Designing a minibinder for an oxygenase ferredoxin subunit

How can a small protein grip a surface made mostly of loops, where acidic side chains lie among nonpolar ones and exposed backbone? That is the problem posed by this site on the ferredoxin subunit of a non-heme iron oxygenase from Acuticoccus. All structures and binding effects described here are computed, and none is measured.

The target sequence is: MSGTEETTNWVVAASISDIDALEEGMALSVELGGTAIALCPFEGEVYAINDVCSHGAALLSEGYLDGCFIECPLHQGLFDVRDGSPQSAPVTAPVASYRVKVEDGKVLVALPS

The starting binder, 75 residues long, is: MSLEELARLHVERAVEFRTRYYVILGKRGELLSFRSRSVMEKAVKRRGLVFIYPIDYDLDPEEQVREILRRARAQ

The predicted pose of the binder on its target:
């Protein structure tokens, strides 16, 4: 085991079949260690961002996912799910993004220790 | 942002993108919008529903804003 994983807390968030079952435009909401996370499929990958919109008290997993952009249902601001960056007004601050890996049909998310 | 500002934002987005948005008023007073009925229905299960207003981007935007506000204020 390399030292690159000593500080990484990988948590099972979902099965890949849960992701595959999502309808178009949907993200999957999960709670990991008290943190709400949106799992967002794009081009065969799964991305993870904090589910709480940085602009307001809304959940991004309840918004519409169009490609790699998720639309907040409160102010329709767009975030890039790959890194949490804001893409359109009125949002100006990013949301947290998390590393993801898929192992043995499970989606794992790296949480801060 | 005021309720009027939110209603205008939702209607303006539907007009800008020329797409149907479903505006909902949730039970905690949230005025939210969704491009997808199935995404909207997911949110309704979580938040509760007072009303749904499907925006038609081909109709008068100001009339739709007024109707959304009328319904929200009747609560």

Each step makes one or more substitutions in the best binder so far, called the parent, and compares the variant with it.

What does Phe34Thr do in the binder's second strand? Predicted affinity decreases sharply, and the parent stays. Phe34 rests against the target's Glu62 and Pro73, while the variant has no reliable docked arrangement. Threonine is much smaller and more polar, so it probably cannot cover the surface that the ring covers.

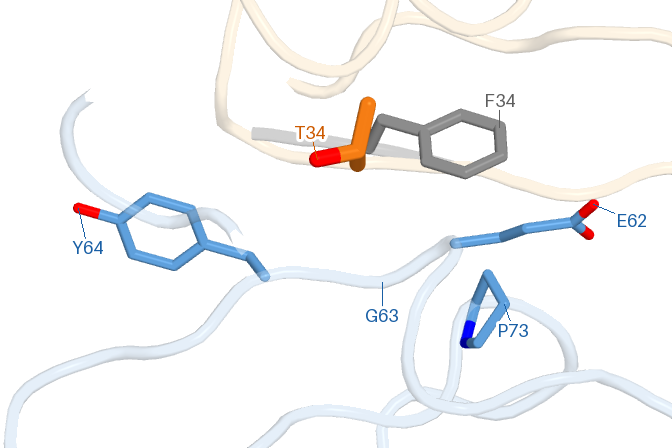
Phe34Thr near target Glu62, Gly63, Tyr64 and Pro73, with the old side chain gray, the new one orange and target residues blue. In every panel, a dashed line is a polar contact in that particular model; some don't hold up in repeat predictions, and the text doesn't count them.

How does Leu6Pro fare in the first helix? It scores far below the parent and is dropped. Leu6 only grazes the target's Leu74 and His75, yet the variant cannot be placed with confidence. Proline lacks the amide hydrogen needed for helical hydrogen bonding, so distortion of the helix is a likelier cause than the lost contact.

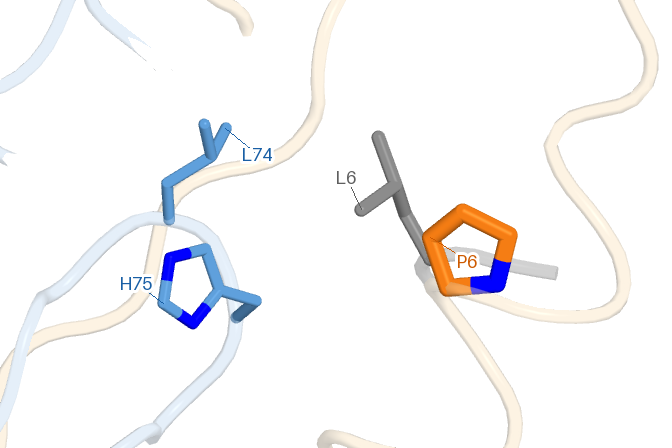
Leu6Pro beside target Leu74 and His75.

What follows from Arg13Gln in the first helix, Leu31Val and Leu32Ile in the second strand, and Arg47Ala in the second helix? The set is predicted to be very damaging and is discarded. In the parent, Arg13 lies against target Gln76 and hydrogen-bonds to the backbone of target Ala89. Leu31 brushes target Leu74, Leu32 covers target Pro73 and Leu74, and Arg47 forms a salt bridge with target Glu62. The variant has no dependable binding mode, and no single substitution can be blamed.

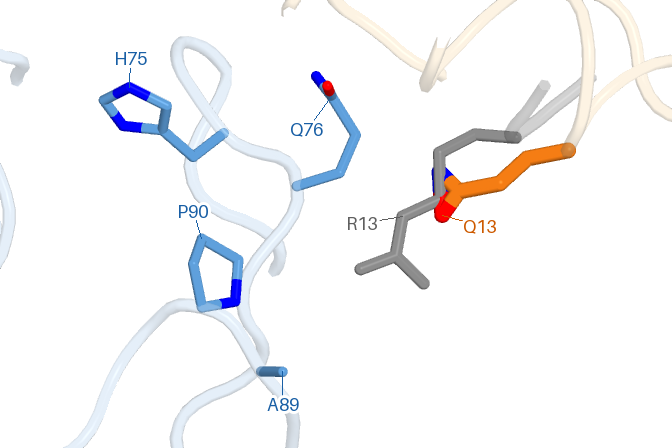
Arg13Gln, overlaid on the parent's pose, near target His75, Gln76, Ala89 and Pro90.

What is the effect of Lys42Arg in the second helix? Predicted affinity increases, and this variant becomes the parent. Lysine hydrogen-bonds to the backbone of target Ala27 and Ser61. Arginine keeps those bonds and adds packing against target Met26, although binder Arg46 loses its packing on target Leu59. The broad, flat guanidinium group may suit a spot that offers both backbone oxygens and nonpolar surface.

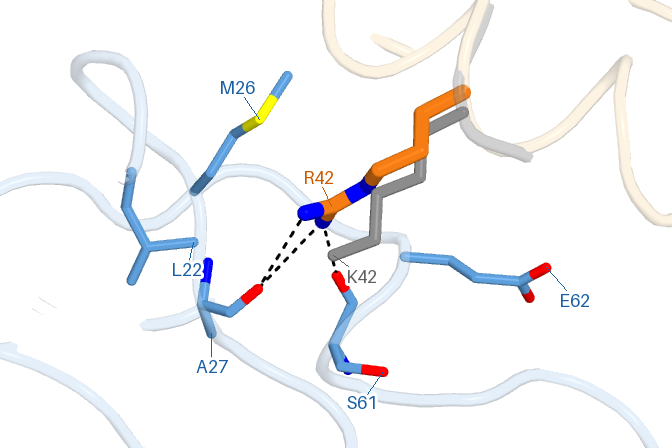
Lys42Arg among target Leu22, Met26, Ala27, Ser61 and Glu62.

And Val39Leu, a turn earlier in that helix? The modelled interaction gets stronger, so Leu39 is carried forward. Valine contacts target Met26 and Gly63, and leucine reaches target Tyr64 as well, while binder Ser36 loses its contact with that ring. A slightly longer aliphatic side chain seems to fill this space better, and it favors a helix more than valine does.

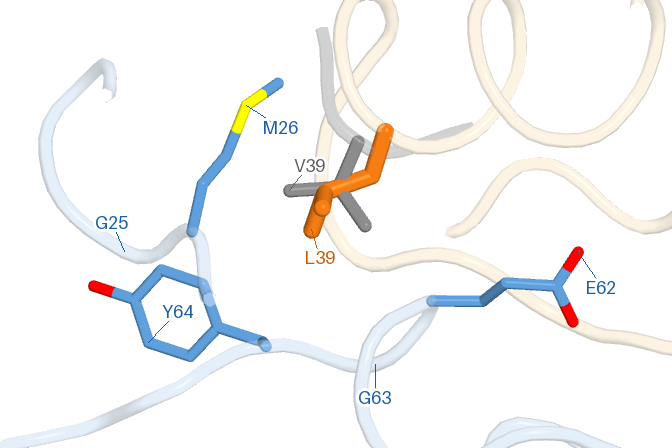
Val39Leu near target Gly25, Met26, Glu62, Gly63 and Tyr64.

What happens with Leu39Phe at the same position? The variant underperforms in silico, and leucine stays. The ring keeps leucine's partners and adds target Gly25, and binder Ser33 gains a backbone hydrogen bond to target Gln76. However, the hydrogen bonds from binder Ser38 to target Glu23 and from binder Arg42 to the target's Ala27 backbone disappear. The extra bulk may displace these polar neighbors.

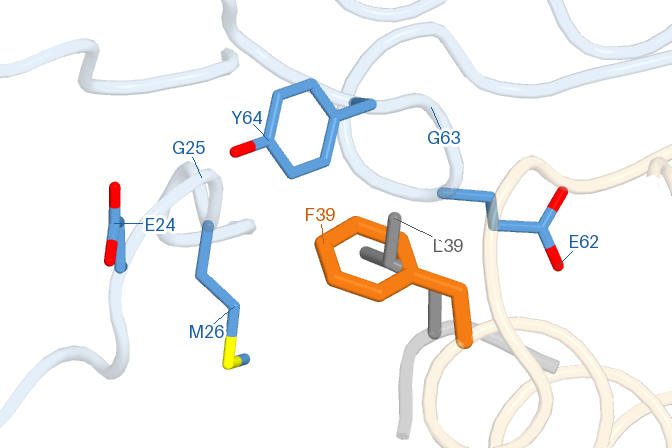
Leu39Phe near target Glu24, Gly25, Met26, Glu62, Gly63 and Tyr64.

How do Leu9Val, Leu32Glu, Ser38Asp and Arg47Tyr act together? Predicted affinity falls steeply, and none is kept. In the parent, Leu9 touches target His75, Leu32 covers target Pro73 and Leu74, Ser38 hydrogen-bonds to target Glu23, and Arg47 engages target Glu62 and the Ala57 backbone. No trustworthy complex emerges for the variant. Placing one carboxylate on a nonpolar patch and another beside a glutamate could both be costly, but their effects are not separated.

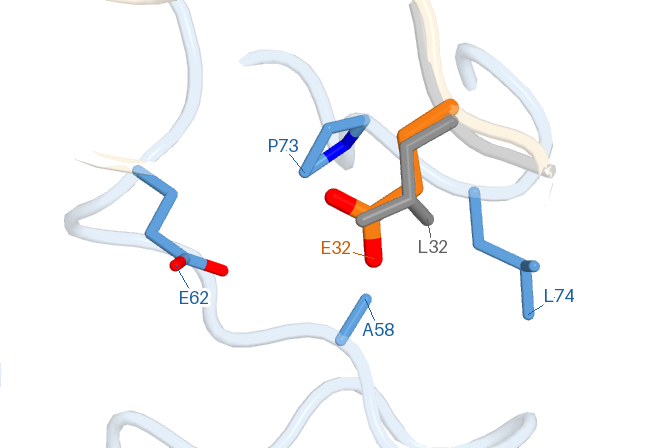
Leu32Glu, overlaid on the parent's pose, near target Ala58, Glu62, Pro73 and Leu74.

What comes of Tyr21Arg, Gly26Asp, Leu32Met and Pro54Val? The combination scores below the parent and is set aside. In a binder loop, Arg21 replaces tyrosine's hydrogen bond and packing on target Glu71 with a salt bridge. Met32 keeps target Pro73 but trades Leu74 for Ala58. Binder positions 26 and 54, in the first and third strands, have no lasting target contact before or after. The cost could lie in the altered packing or within the binder's own fold.

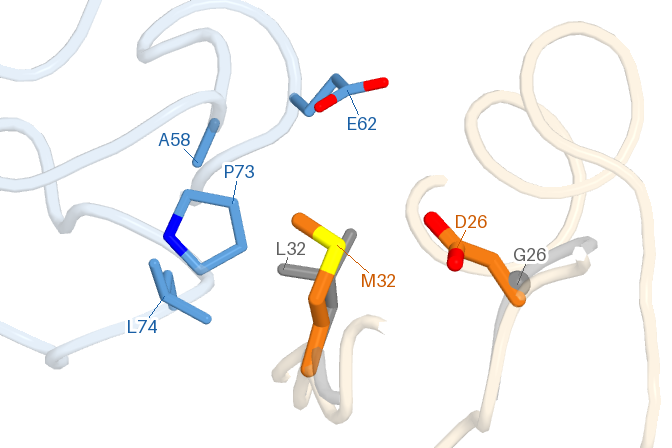
Leu32Met and Gly26Asp, shown with target Ala58, Glu62, Pro73 and Leu74.

What about Leu32Val, Ser33Leu, Arg42Leu and Arg46Glu? The modelled interaction gets much weaker, so the parent remains. The variant's placement is too uncertain to read contacts from. Leu32 and Ser33 normally meet target Pro73, through packing and a backbone-to-backbone hydrogen bond respectively. Leucine cannot supply the side-chain hydrogen bonds of Arg42, and Glu46 brings negative charge where arginine skims target Ser29, Leu59 and Glu62. Any of these substitutions may contribute.

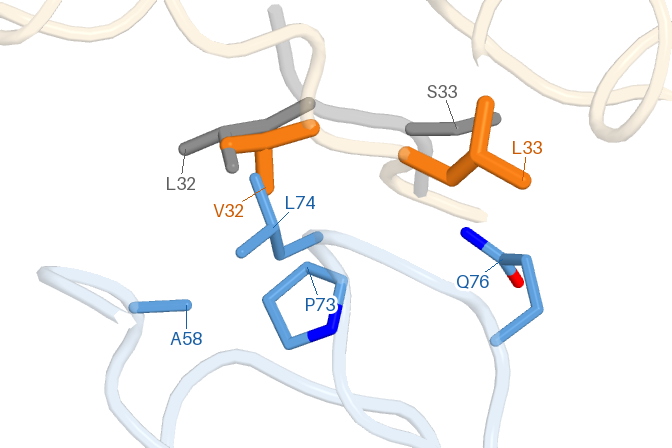
Leu32Val and Ser33Leu, overlaid on the parent's pose, near target Ala58, Pro73, Leu74 and Gln76.

How does the binder respond to Tyr21Arg, Ser36Leu, Arg47Leu and Tyr57Val? This variant outperforms the parent in silico, and all four substitutions are carried forward. Arg21 forms a salt bridge with target Glu71 and lies against target Gln76. In the loop before the second helix, Leu36 packs against target Gly25 and Tyr64, where serine had no stable contact. Leu47 gives up arginine's bonds to target Glu62 and Ala57, and binder position 57 has no steady target contact either way.

Elsewhere, binder His10 gains a hydrogen bond to the target's Leu74 backbone, binder Ser38 meets target Met26 as Arg42 leaves it, and binder Leu39 reaches target Glu62. The added nonpolar cover and the new salt bridge are plausible benefits, but the credit belongs to the set, especially as Arg21 also appeared in a variant that scored lower.

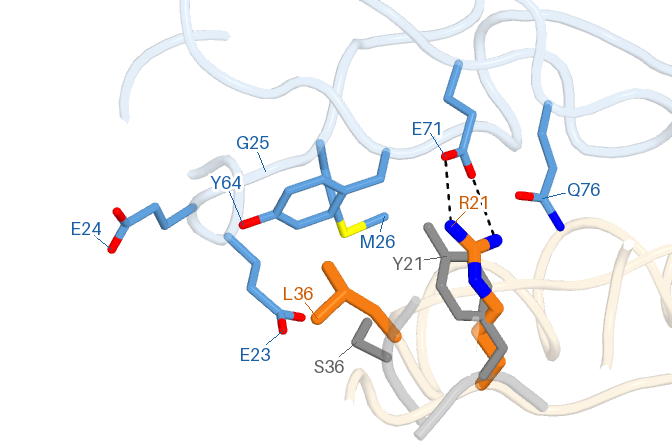
Tyr21Arg and Ser36Leu with target Glu23, Glu24, Gly25, Met26, Tyr64, Glu71 and Gln76.

What does Ser38His do near the start of the second helix? Predicted affinity decreases greatly, and serine is retained. Histidine still touches target Met26 but loses the hydrogen bond to target Glu23. Binder Arg42 also loses packing on target Glu62, and binder Leu9 and Arg21 lose theirs on target Gln76, though Arg21 now hydrogen-bonds to it. The small hydroxyl apparently fits where an imidazole shifts the interface.

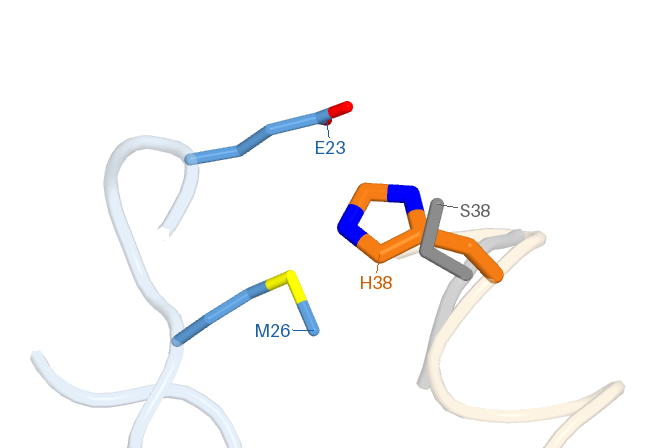
Ser38His beside target Glu23 and Met26.

How does Ala43Met fare farther along the helix? It scores far below the parent and is not adopted. Both side chains contact target Glu62, so the extra length finds no new partner. Binder Arg35 gains a salt bridge with target Asp66, but binder Phe34, Ser38 and Arg42 lose contacts with target Glu62, Met26 and the Ala27 backbone, respectively. This suggests that the helix sits too close to accommodate methionine.

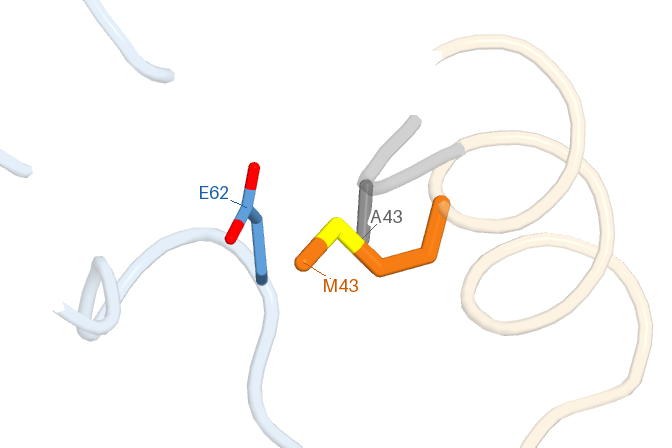
Ala43Met beside target Glu62.

What does Phe34Thr do in the current parent? The modelled interaction gets weaker, and Phe34 stays. This time the variant has a defined position, with threonine hydrogen-bonding to the backbone of target Glu62. The ring's packing on target Glu62 and Pro73 is gone, as is the bond from binder His10 to target Leu74. The new polar contact seems a poor exchange for aromatic cover.

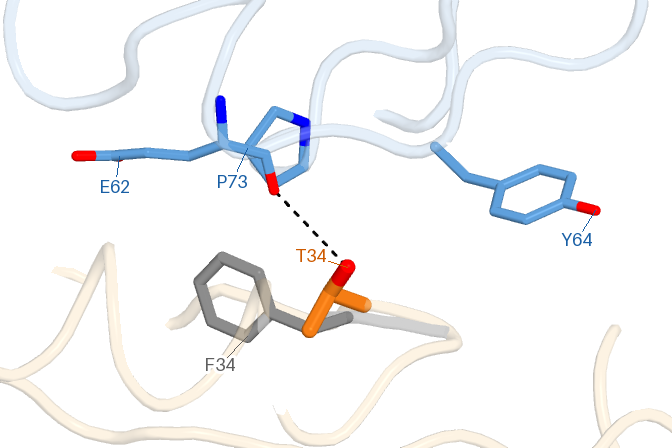
Phe34Thr near target Glu62, Tyr64 and Pro73.

What results from Ser33Asp, Phe34Tyr, Leu39Phe and Ala43Ile? Together they are predicted to be severely damaging, and the parent is unchanged. They alter the strand that meets target Pro73 and the helix face over target Met26 and Glu62 to Tyr64, leaving no convincing docked structure. Crowding is plausible, given the earlier results at positions 39 and 43, but this step cannot judge Asp33 or Tyr34 individually.

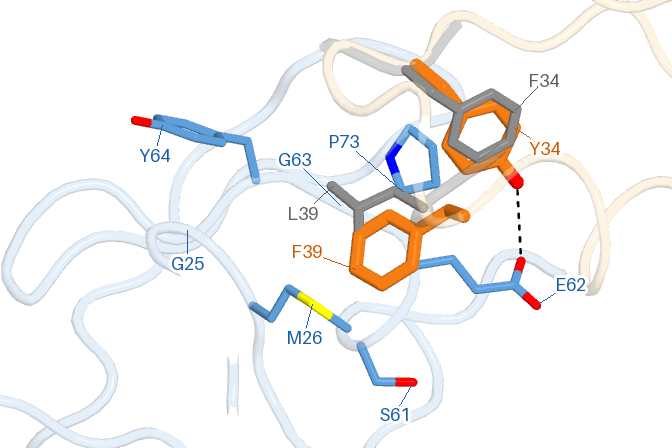
Leu39Phe and Phe34Tyr with target Gly25, Met26, Ser61, Glu62, Gly63, Tyr64 and Pro73.

What about Ala43Glu on its own? Predicted affinity drops sharply, so alanine stays. Its methyl group sits against target Glu62, whereas the glutamate variant finds no reliable placement. Charge repulsion probably plays a part, but neutral methionine also fared badly, which points to size as the shared problem.

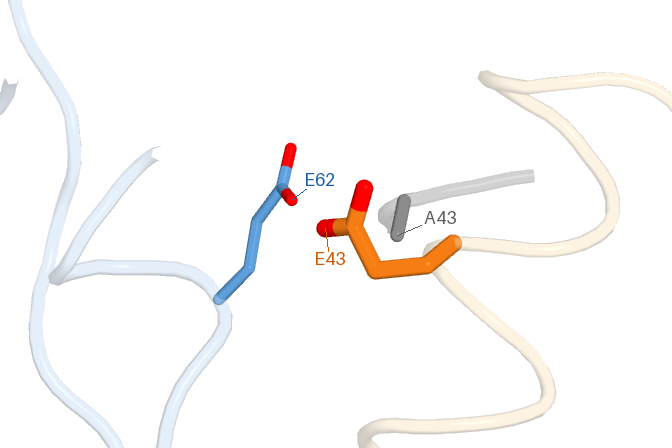
Ala43Glu beside target Glu62.

How do Leu6Tyr, Leu9Phe, Arg21Val and Arg35Phe perform as a group? They underperform by a wide margin in silico and are discarded. In the parent, the leucines line target Leu74, His75 and Gln76, Arg21 pairs with target Glu71, and Arg35 lies on target Tyr64. The variant's binding mode is unresolved. Bulkier helix residues and the loss of positive charge near an acidic surface are both possible causes.

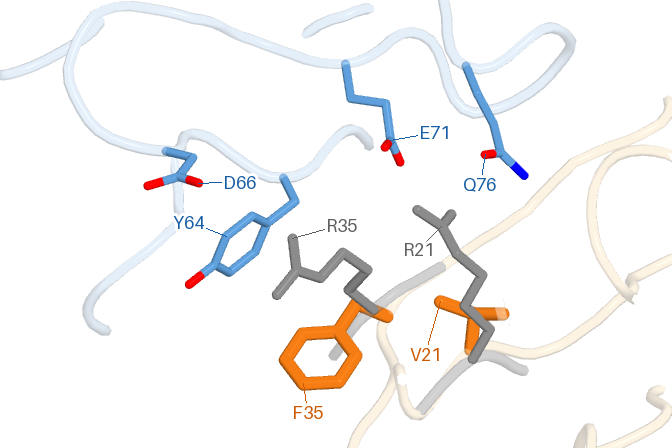
Arg35Phe and Arg21Val, overlaid on the parent's pose, near target Tyr64, Asp66, Glu71 and Gln76.

What is the effect of Leu36Asp in the binder's loop? The variant scores below the parent, which keeps its leucine. Packing against target Gly25 and Tyr64 gives way to a carboxylate close to target Glu23. Binder Leu9 and Ser38 also lose contact with target Gln76 and Met26, respectively. Lost nonpolar cover and like-charge repulsion probably both count.

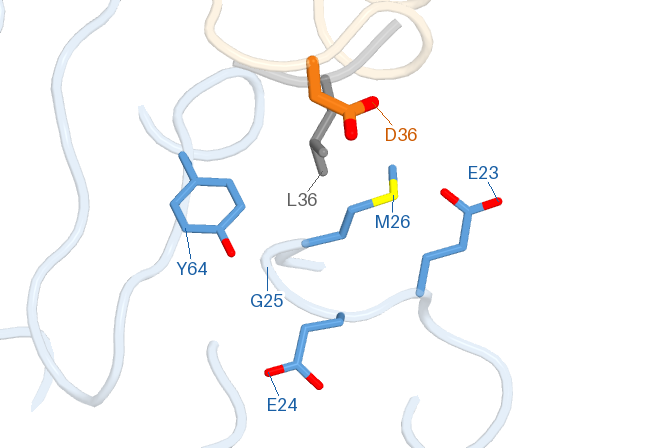
Leu36Asp near target Glu23, Glu24, Gly25, Met26 and Tyr64.

What does Leu32Tyr do in the second strand? Predicted affinity decreases, and the substitution is dropped. Tyrosine keeps target Pro73 and Leu74, adds Ala58 and hydrogen-bonds to the Ala57 backbone. At target Gln76, binder Arg13 gains a hydrogen bond while binder Arg21 loses its packing. These mostly added contacts do not explain the decline.

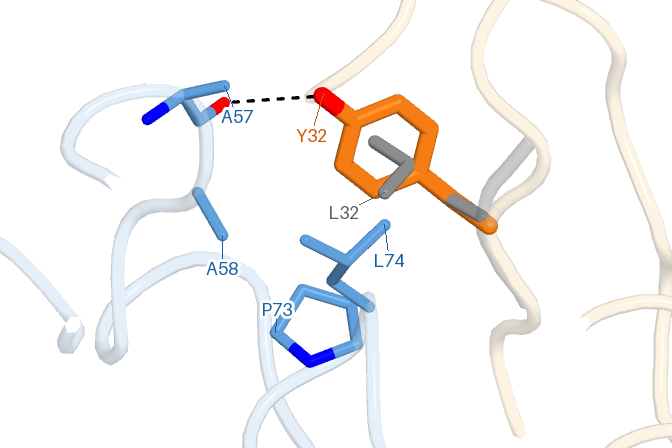
Leu32Tyr near target Ala57, Ala58, Pro73 and Leu74.

The best design therefore carries Tyr21Arg, Ser36Leu, Val39Leu, Lys42Arg, Arg47Leu and Tyr57Val. It scores far above the starting binder, and its interface is predicted with confidence.

Its sequence is: MSLEELARLHVERAVEFRTRRYVILGKRGELLSFRLRSLMERAVKRLGLVFIYPIDVDLDPEEQVREILRRARAQ

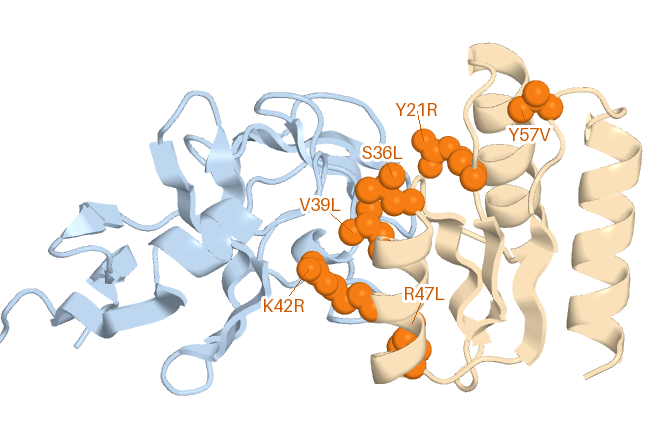
The final complex, with the target pale blue, the binder pale orange and side chains that differ from the start as orange spheres.

For this target, the predictions favor well-fitted nonpolar cover bordered by hydrogen-bond donors and positive charge. On the binder's strand, they favor Leu32 and the ring of Phe34 around target Pro73, with Ser33 bonding backbone to backbone. Over target Met26, Gly63 and Tyr64, a medium aliphatic side chain suits binder position 39, and Leu36 extends that cover. Binder position 38 prefers a small donor for target Glu23, position 42 an arginine for the target's Ala27 and Ser61 backbone, and position 43 a very small side chain against target Glu62.

Binder Arg21 and Arg46 pair with target Glu71 and Glu62, and binder Leu6, Leu9, His10 and Arg13 line target Leu74 to Gln76, though their individual contributions are less certain. The predictions disfavor proline at binder position 6, threonine at 34, carboxylates at 36 or 43, and added bulk at 32, 38 or 43 or beyond leucine at 39, even when the larger side chain touches more of the target.